# Fitting a helical minibinder to a BLUF domain protein

The target is a BLUF domain-containing protein from Methylobacteriaceae, and the binder has 91 residues. All structures and outcomes here come from a model's predictions rather than from experiments.

Target sequence: MLHMLIPVQRQGPALMIHQLVYYSRNTVPGGDRAMLTNMREILSVSQRNNSRDGITGFLIFDKTHFVQILEGDRAKVTETYTRIARDSRHSAAAIINVRDVEARLFPNWTMGGAMRTPEVQEVYLQHGFGGPLEPSRLKSEQIIRLALDLQAFEVSRRQGQRLAS

Starting design: MDIFDALKKAIEDVDPEEREYFNEMLDEFEKIFNAYKEAKENGDPDEVKEKLKEALFAELFLLTRFMQYVNLDDDYKDRFFDMLEEELFDD

The predicted pose of the binder on its target:
């Protein structure tokens, strides 16, 4: 046997990164107690094995919607979205776009989200978002560009906190 | 063991760079949380307490994303959120 393991074919396509962008409505009414409940429900969504499954992304928590970008292996991203869609039966999820990309845009999960606060409002304004996001009217490219700038803002903010401590 | 120290112990096996980042997030959250409790005890104006809560929720959101990422044990998550519920709301 001249070959212990011979690929059946030349490499299948290089593993592309599956990128899924979806939104759901923030349907829990009320003030600060609802906000805490929403955050606790984010934890209850089954994202078991994200670290082991190599899933990264970015979550935008806007006043009226959650908008999320998931990146990783296609089978793993699909499985994760399916669990999220089942768990969000109170705030129906809808896919904006799905595509394959050559590299992750949001590789660091620890920087993987932003809540819309007055501190970051200027970033939203620079992207033309003066009011609440309307994800059903947005293209994924607009969401990706906003998320990249929110990620950059958060990186700068965290570095400032480290230097001040 | 208070909950903040317990959370730091709960992630001691996480990659050191990620652990350091989580600990910094948690320290910032604790600082704001203590400032909020002091503002409540001192009878500070509502505007001050609301600004502190706003900052607290912004940090909580980031902390929650990290807890999902490392798949933090449910007992620690529940203890932490139960404590927040008790301290932020008096019912």

The binder's helix 3 lies across a target helix and the neighbouring strands, with F61 in a hydrophobic patch between them. Helix 4 meets target L36 and R40, while helix 2 reaches target R158 and R162.

Each candidate is compared with the parent sequence, the best design so far. Residues are the binder's unless marked as the target's.

## Helix 3 and its neighbours

Problem: What do Y21->E, F57->L, L60->I and R65->L do together? Y21 touches target R158 and R162, F57 and L60 share target M39, and R65 hydrogen-bonds to the target's backbone.

Solution: The candidate ranks far lower. The model cannot place it reliably, so contacts offer no explanation.

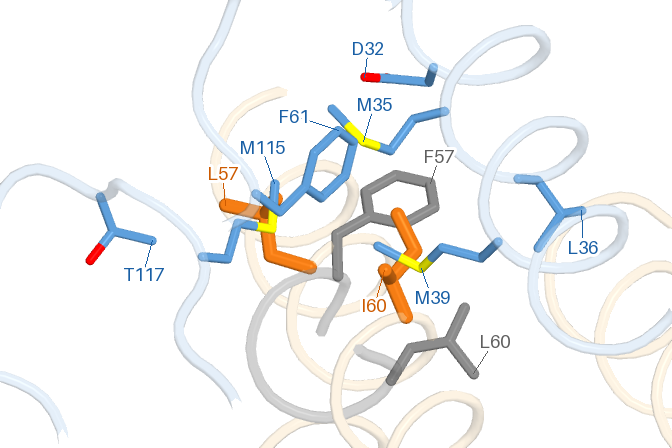
F57->L and L60->I overlaid on the parent's pose near target L36 and M39, with old side chains gray, new ones orange and target residues blue. Dashes in these pictures mark polar contacts in a single prediction; the text follows the consensus of the predictions, so the two can differ.

Problem: How about L62->Q, R65->M and L84->I? L62 grazes target G113, R65 rests against target L59 and W109, and L84 meets target L36.

Solution: This candidate is predicted to bind better and becomes the parent sequence. Q62 hydrogen-bonds to target G113's backbone, while M65 and I84 retain the old packing. Glutamine may satisfy an exposed backbone group that leucine cannot.

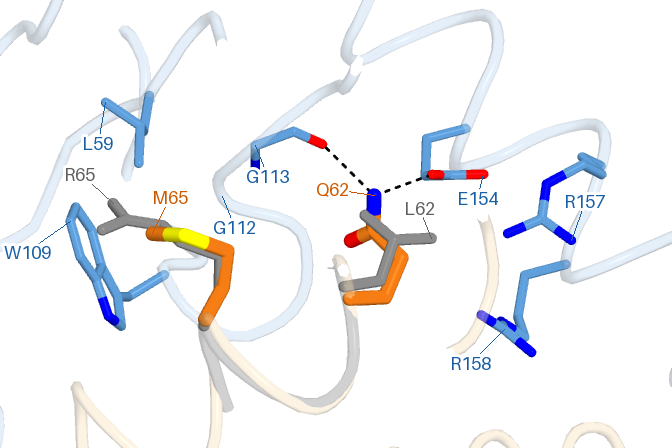
R65->M and L62->Q beside target W109, G113 and E154.

## The rim

Problem: What follows from E17->I, F57->H, F66->M and F89->Y? E17 has no steady partner, F57 covers target D32, M35 and M39, F66 touches target T110, and F89 meets target D32 and R33.

Solution: The design ranks lower. M66 and Y89 add contacts, but H57 keeps only target M35. A polar ring may suit that greasy surface poorly.

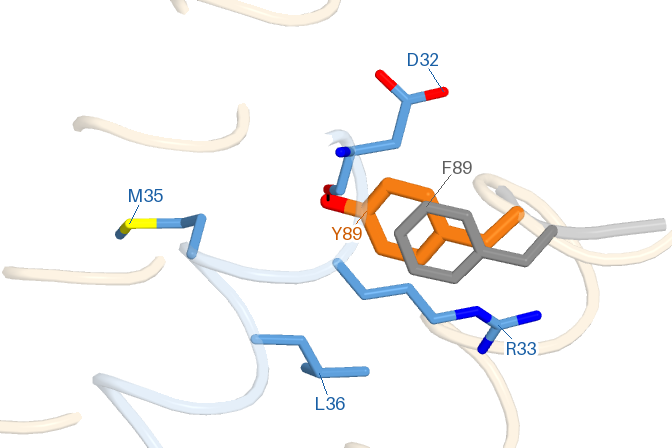
F89->Y near target D32, R33 and L36.

Problem: And E28->Y with M67->D? The old residues touch target Q161 and L43, respectively.

Solution: Binding is less likely, by the model. Both keep their partners, but D67 puts a charge against a leucine, which is probably costly.

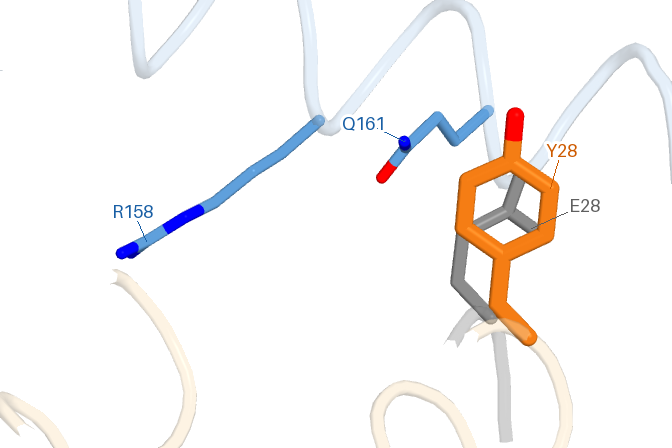
E28->Y near target R158 and Q161.

## Helix 4 and the target's arginines

Problem: What happens with Y21->E, A55->I, F66->Y and F81->W? Y21 touches target M111 and R162, A55 has no regular contact, F66 meets target T110, and F81 spans target L36, M39, R40 and L43.

Solution: The candidate ranks higher, and all four changes carry forward. In a shifted pose, E21 forms salt bridges with target R158 and R162, and W81 covers target L36, M39 and R40. Charge pairing and the broader ring may both help. Y21->E also appeared in the first candidate, so its companions evidently matter.

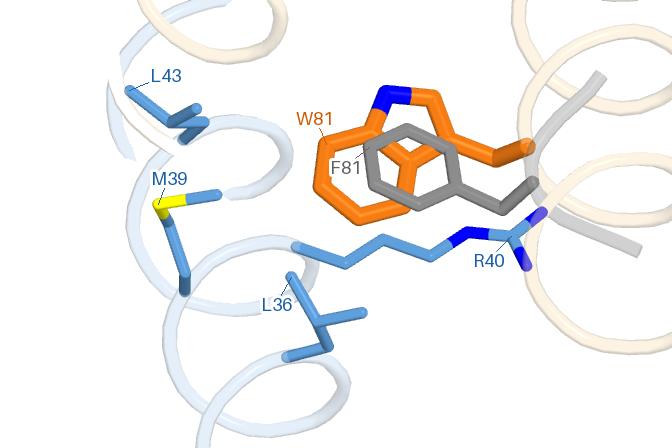
F81->W against target L36, M39, R40 and L43.

Problem: Where do E17->W, E85->W and F89->E lead? E17 brushes target R162, E85 pairs with target R40, and F89 lies on target D32, R33 and L36.

Solution: The result is predicted to bind worse. W85 gains hydrogen bonds to target R33 and T37, but these may not repay the lost salt bridge and F89's packing.

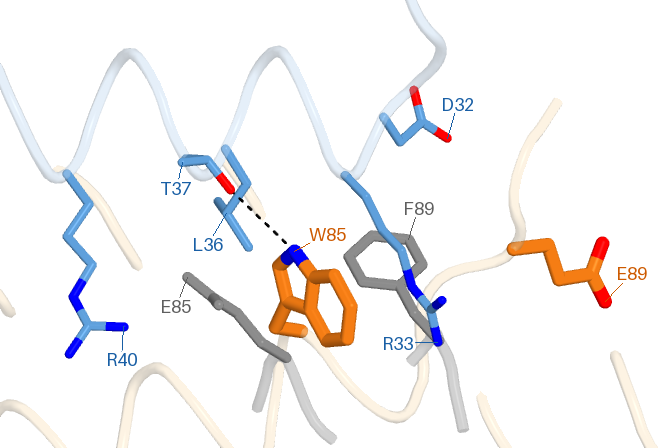
E85->W and F89->E near target R33, L36 and R40.

## Around positions 57 and 62

Problem: How do F57->A, Q62->H and D78->W fare? F57 contacts target M35, L36 and M115, Q62 bonds to target G113, and D78 pairs with target R40.

Solution: They rank lower, and the pose moves. H62 bonds to target E154 instead, W78 trades a salt bridge for packing, and A57 hardly reaches the target. Removing the ring at 57 plausibly leaves a gap.

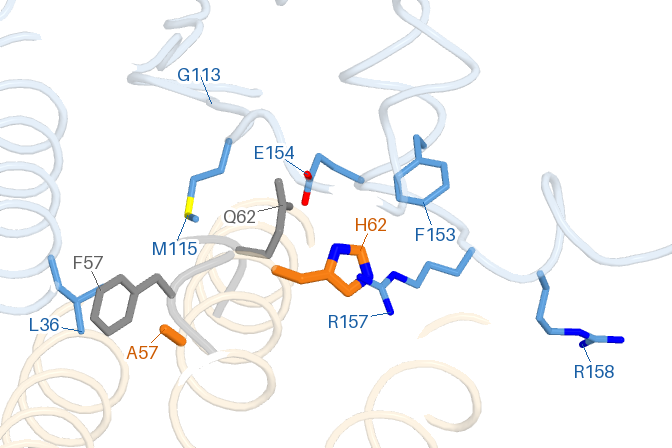
Q62->H and F57->A near target E154, R157 and L36.

Problem: What about E20->K, E54->K and Q62->N? E20 has no stable partner, E54 touches target P118, and Q62 reaches target G113 and E154.

Solution: By the model, this candidate is less likely to bind. None of the new residues holds a contact. Asparagine keeps the amide but seems too short to reach the backbone.

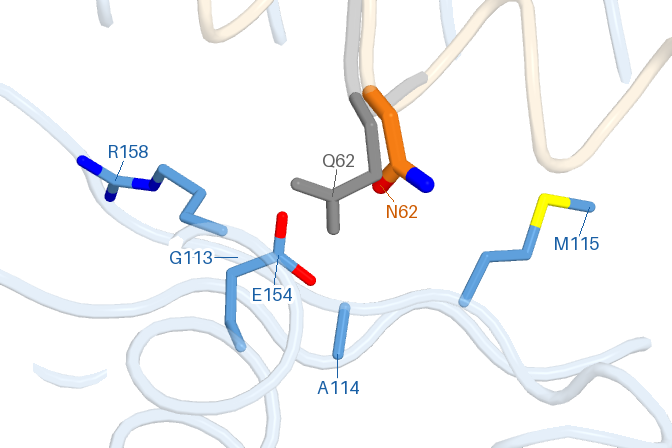
Q62->N near target G113 and E154.

Problem: What comes of F57->Y and Q62->M? F57 lies on target M35, L36 and M115, and Q62 supplies its backbone hydrogen bond.

Solution: The pair is predicted to bind far worse. The binder shifts, Y57 bonds to target D32, and M62 moves to target M111. Both F61 and position 57 lose target M115, suggesting a disturbed hydrophobic core.

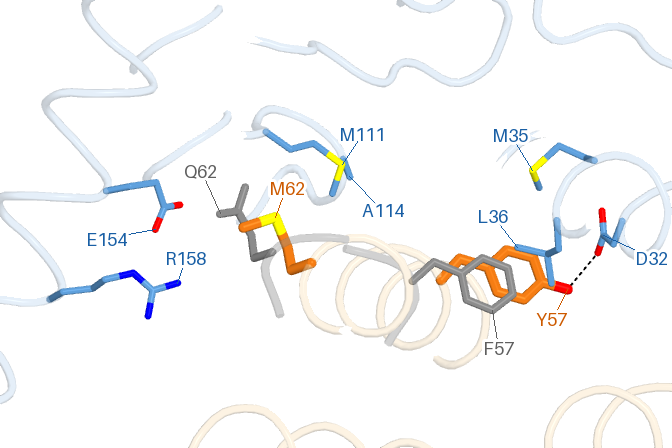
F57->Y and Q62->M near target D32, L36 and M111.

## The middle and end of helix 3

Problem: What do F61->Y and T64->G bring? F61 nestles among target M39, L43, L59, F61 and residues G113 to M115. T64 touches target L43 and makes a backbone hydrogen bond with target Q47.

Solution: The design ranks far lower. In an altered pose, Y61 loses much of the pocket and G64 only skims target L43. Burying a hydroxyl is probably unfavourable, and glycine tends to weaken helices.

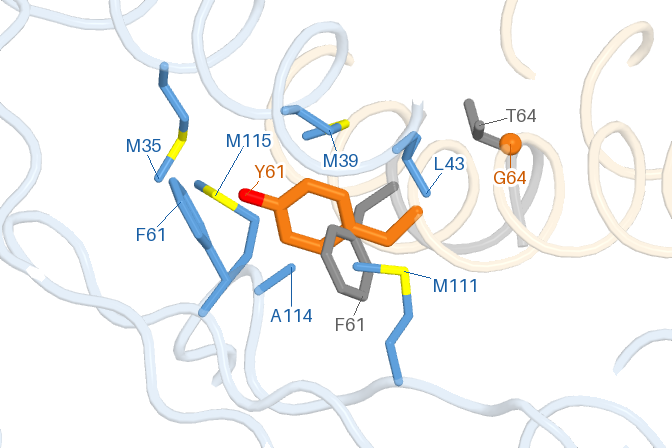
F61->Y and T64->G near target M39, L43 and F61.

Problem: How do M65->L and Y69->H compare? M65 touches target L43 and G112, and Y69 rests on target N108 and T110.

Solution: The model finds binding more likely, making this the parent sequence. L65 fits against target W109 and M111 to G113, H69 hydrogen-bonds to target W109, and Y66 joins them there. A closer fit around that tryptophan may explain it. Leucine at 65, also in the first candidate, is evidently acceptable in this setting.

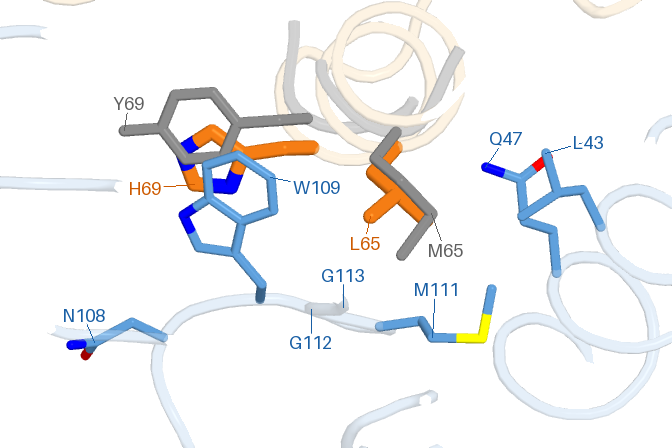
M65->L and Y69->H near target W109, M111 and G112.

Problem: What is the effect of E21->A, F57->L and F61->E? E21 pairs with target R162, while both phenylalanines cover hydrophobic target surface, including M115.

Solution: Predicted binding is far worse. The pose changes, A21 loses contact, L57 keeps to target D32, and E61 touches only target M39. A charge in the hydrophobic pocket is a likely culprit.

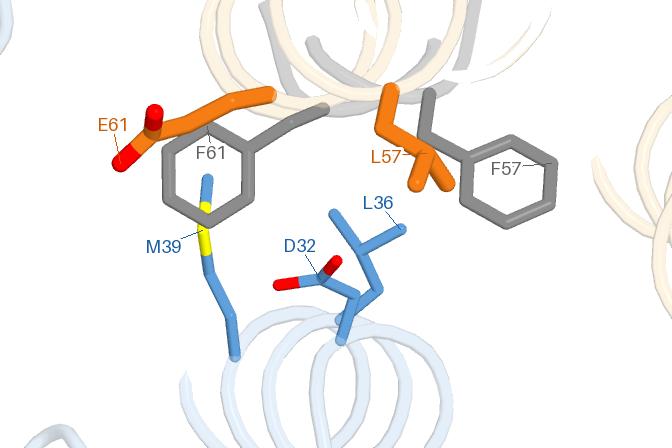
F61->E and F57->L near target D32, L36 and M39, with the old binder overlaid on the new pose.

Problem: And T64->V with W81->F? T64 contacts target L43 and Q47, and W81 covers target L36, M39 and R40.

Solution: This pair ranks far lower. Both still pack, though the bond to target Q47 disappears and L65 leaves target W109. Since F81 served in earlier parents, the contacts only partly explain so large a drop.

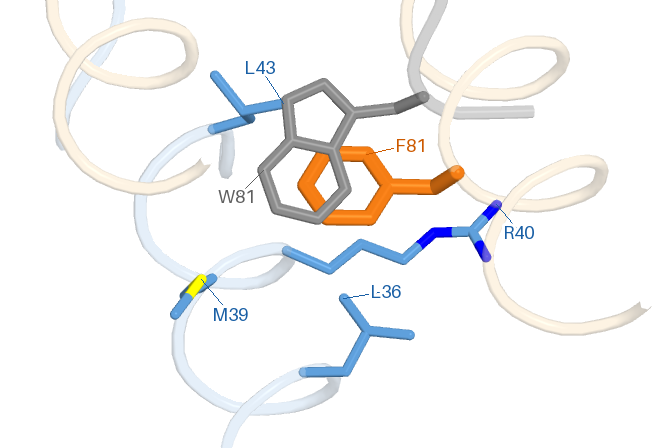
W81->F against target L36, M39, R40 and L43.

## Helix 2 and the flanks of helix 3

Problem: What do E21->V, Y36->I and Q68->M offer? E21 pairs with target R162, Y36 grazes target D32, and Q68 hydrogen-bonds to target Q47's backbone.

Solution: The candidate is predicted to bind worse. V21 barely reaches the arginines, I36 has no contact, and M68 merely rests on target S46 and Q47. Losing polar partners probably hurts.

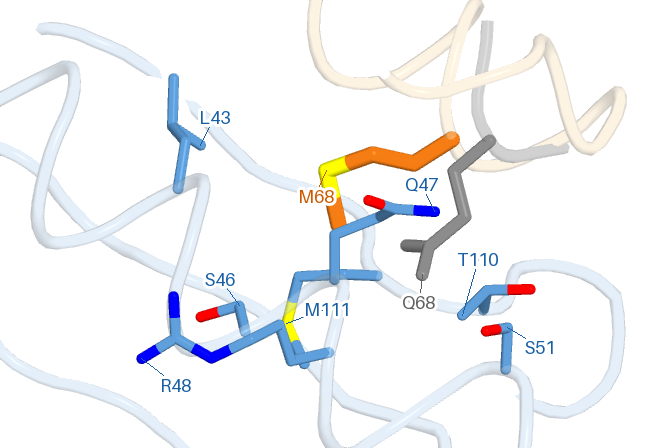
Q68->M near target S46, Q47 and T110.

Problem: How does M25->E with L60->I turn out? M25 leans on target R158, and L60 on target L36 and M39.

Solution: It ranks lower, although E25 gains a salt bridge with target R157 and I60 keeps its partners. T64 and Q68 lose their bonds to target Q47, perhaps because branched isoleucine nudges the helix.

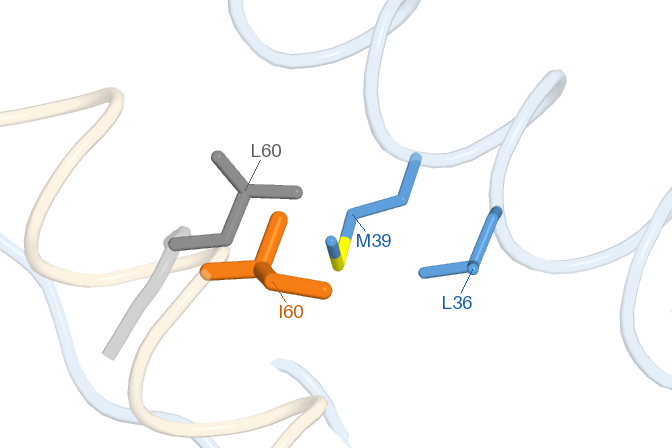
L60->I against target L36 and M39.

Problem: What about E21->Q, E54->M, Q62->E and E85->A? E21 and E85 pair with target R162 and R40, E54 touches target P118, and Q62 bonds to target G113.

Solution: The model rates binding far less likely. Q21 manages a hydrogen bond, but M54 and A85 make no contact. E62 pairs with target R157, yet loses the backbone bond and sits near target E154. Repulsion and the lost salt bridges may add up.

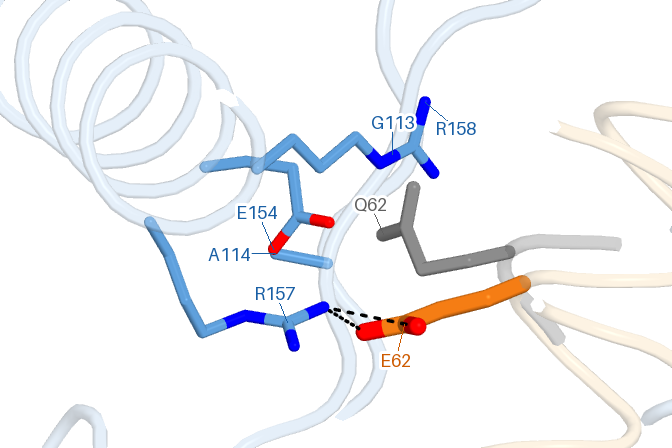
Q62->E near target G113, E154 and R157.

## What this target wants

The best design is the candidate that introduced M65->L and Y69->H. It also carries Y21->E, A55->I, L62->Q, F66->Y, F81->W and L84->I. It ranks far higher than the start, and the model is confident in its interface.

Final design: MDIFDALKKAIEDVDPEEREEFNEMLDEFEKIFNAYKEAKENGDPDEVKEKLKEILFAELFQLTLYMQHVNLDDDYKDRFWDMIEEELFDD

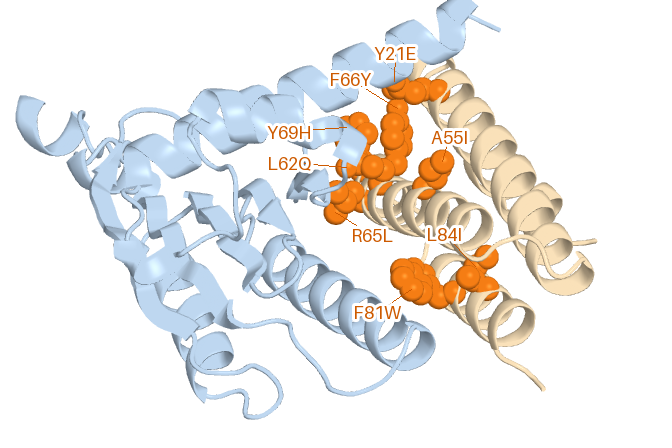
The final complex, with the target pale blue, the binder pale orange and side chains that differ from the start as orange spheres.

Changes always came in groups, so individual roles remain inferences. The predictions favor a hydrophobic centre, with phenylalanine at 57 and 61 and leucine at 60, backed by W81 and F89 along the target helix. They favor glutamine at 62 for target G113's backbone, T64 and Q68 beside target Q47, and L65 and H69 against target W109. At the edges, they prefer acids: E21 facing target R162, and D78, D82 and E85 around target R40.

The predictions argue against polar or charged groups at 57 and 61, shrinking 57, substituting Q62, and trading salt bridges or hydrogen bonds at the edges for extra hydrophobic bulk.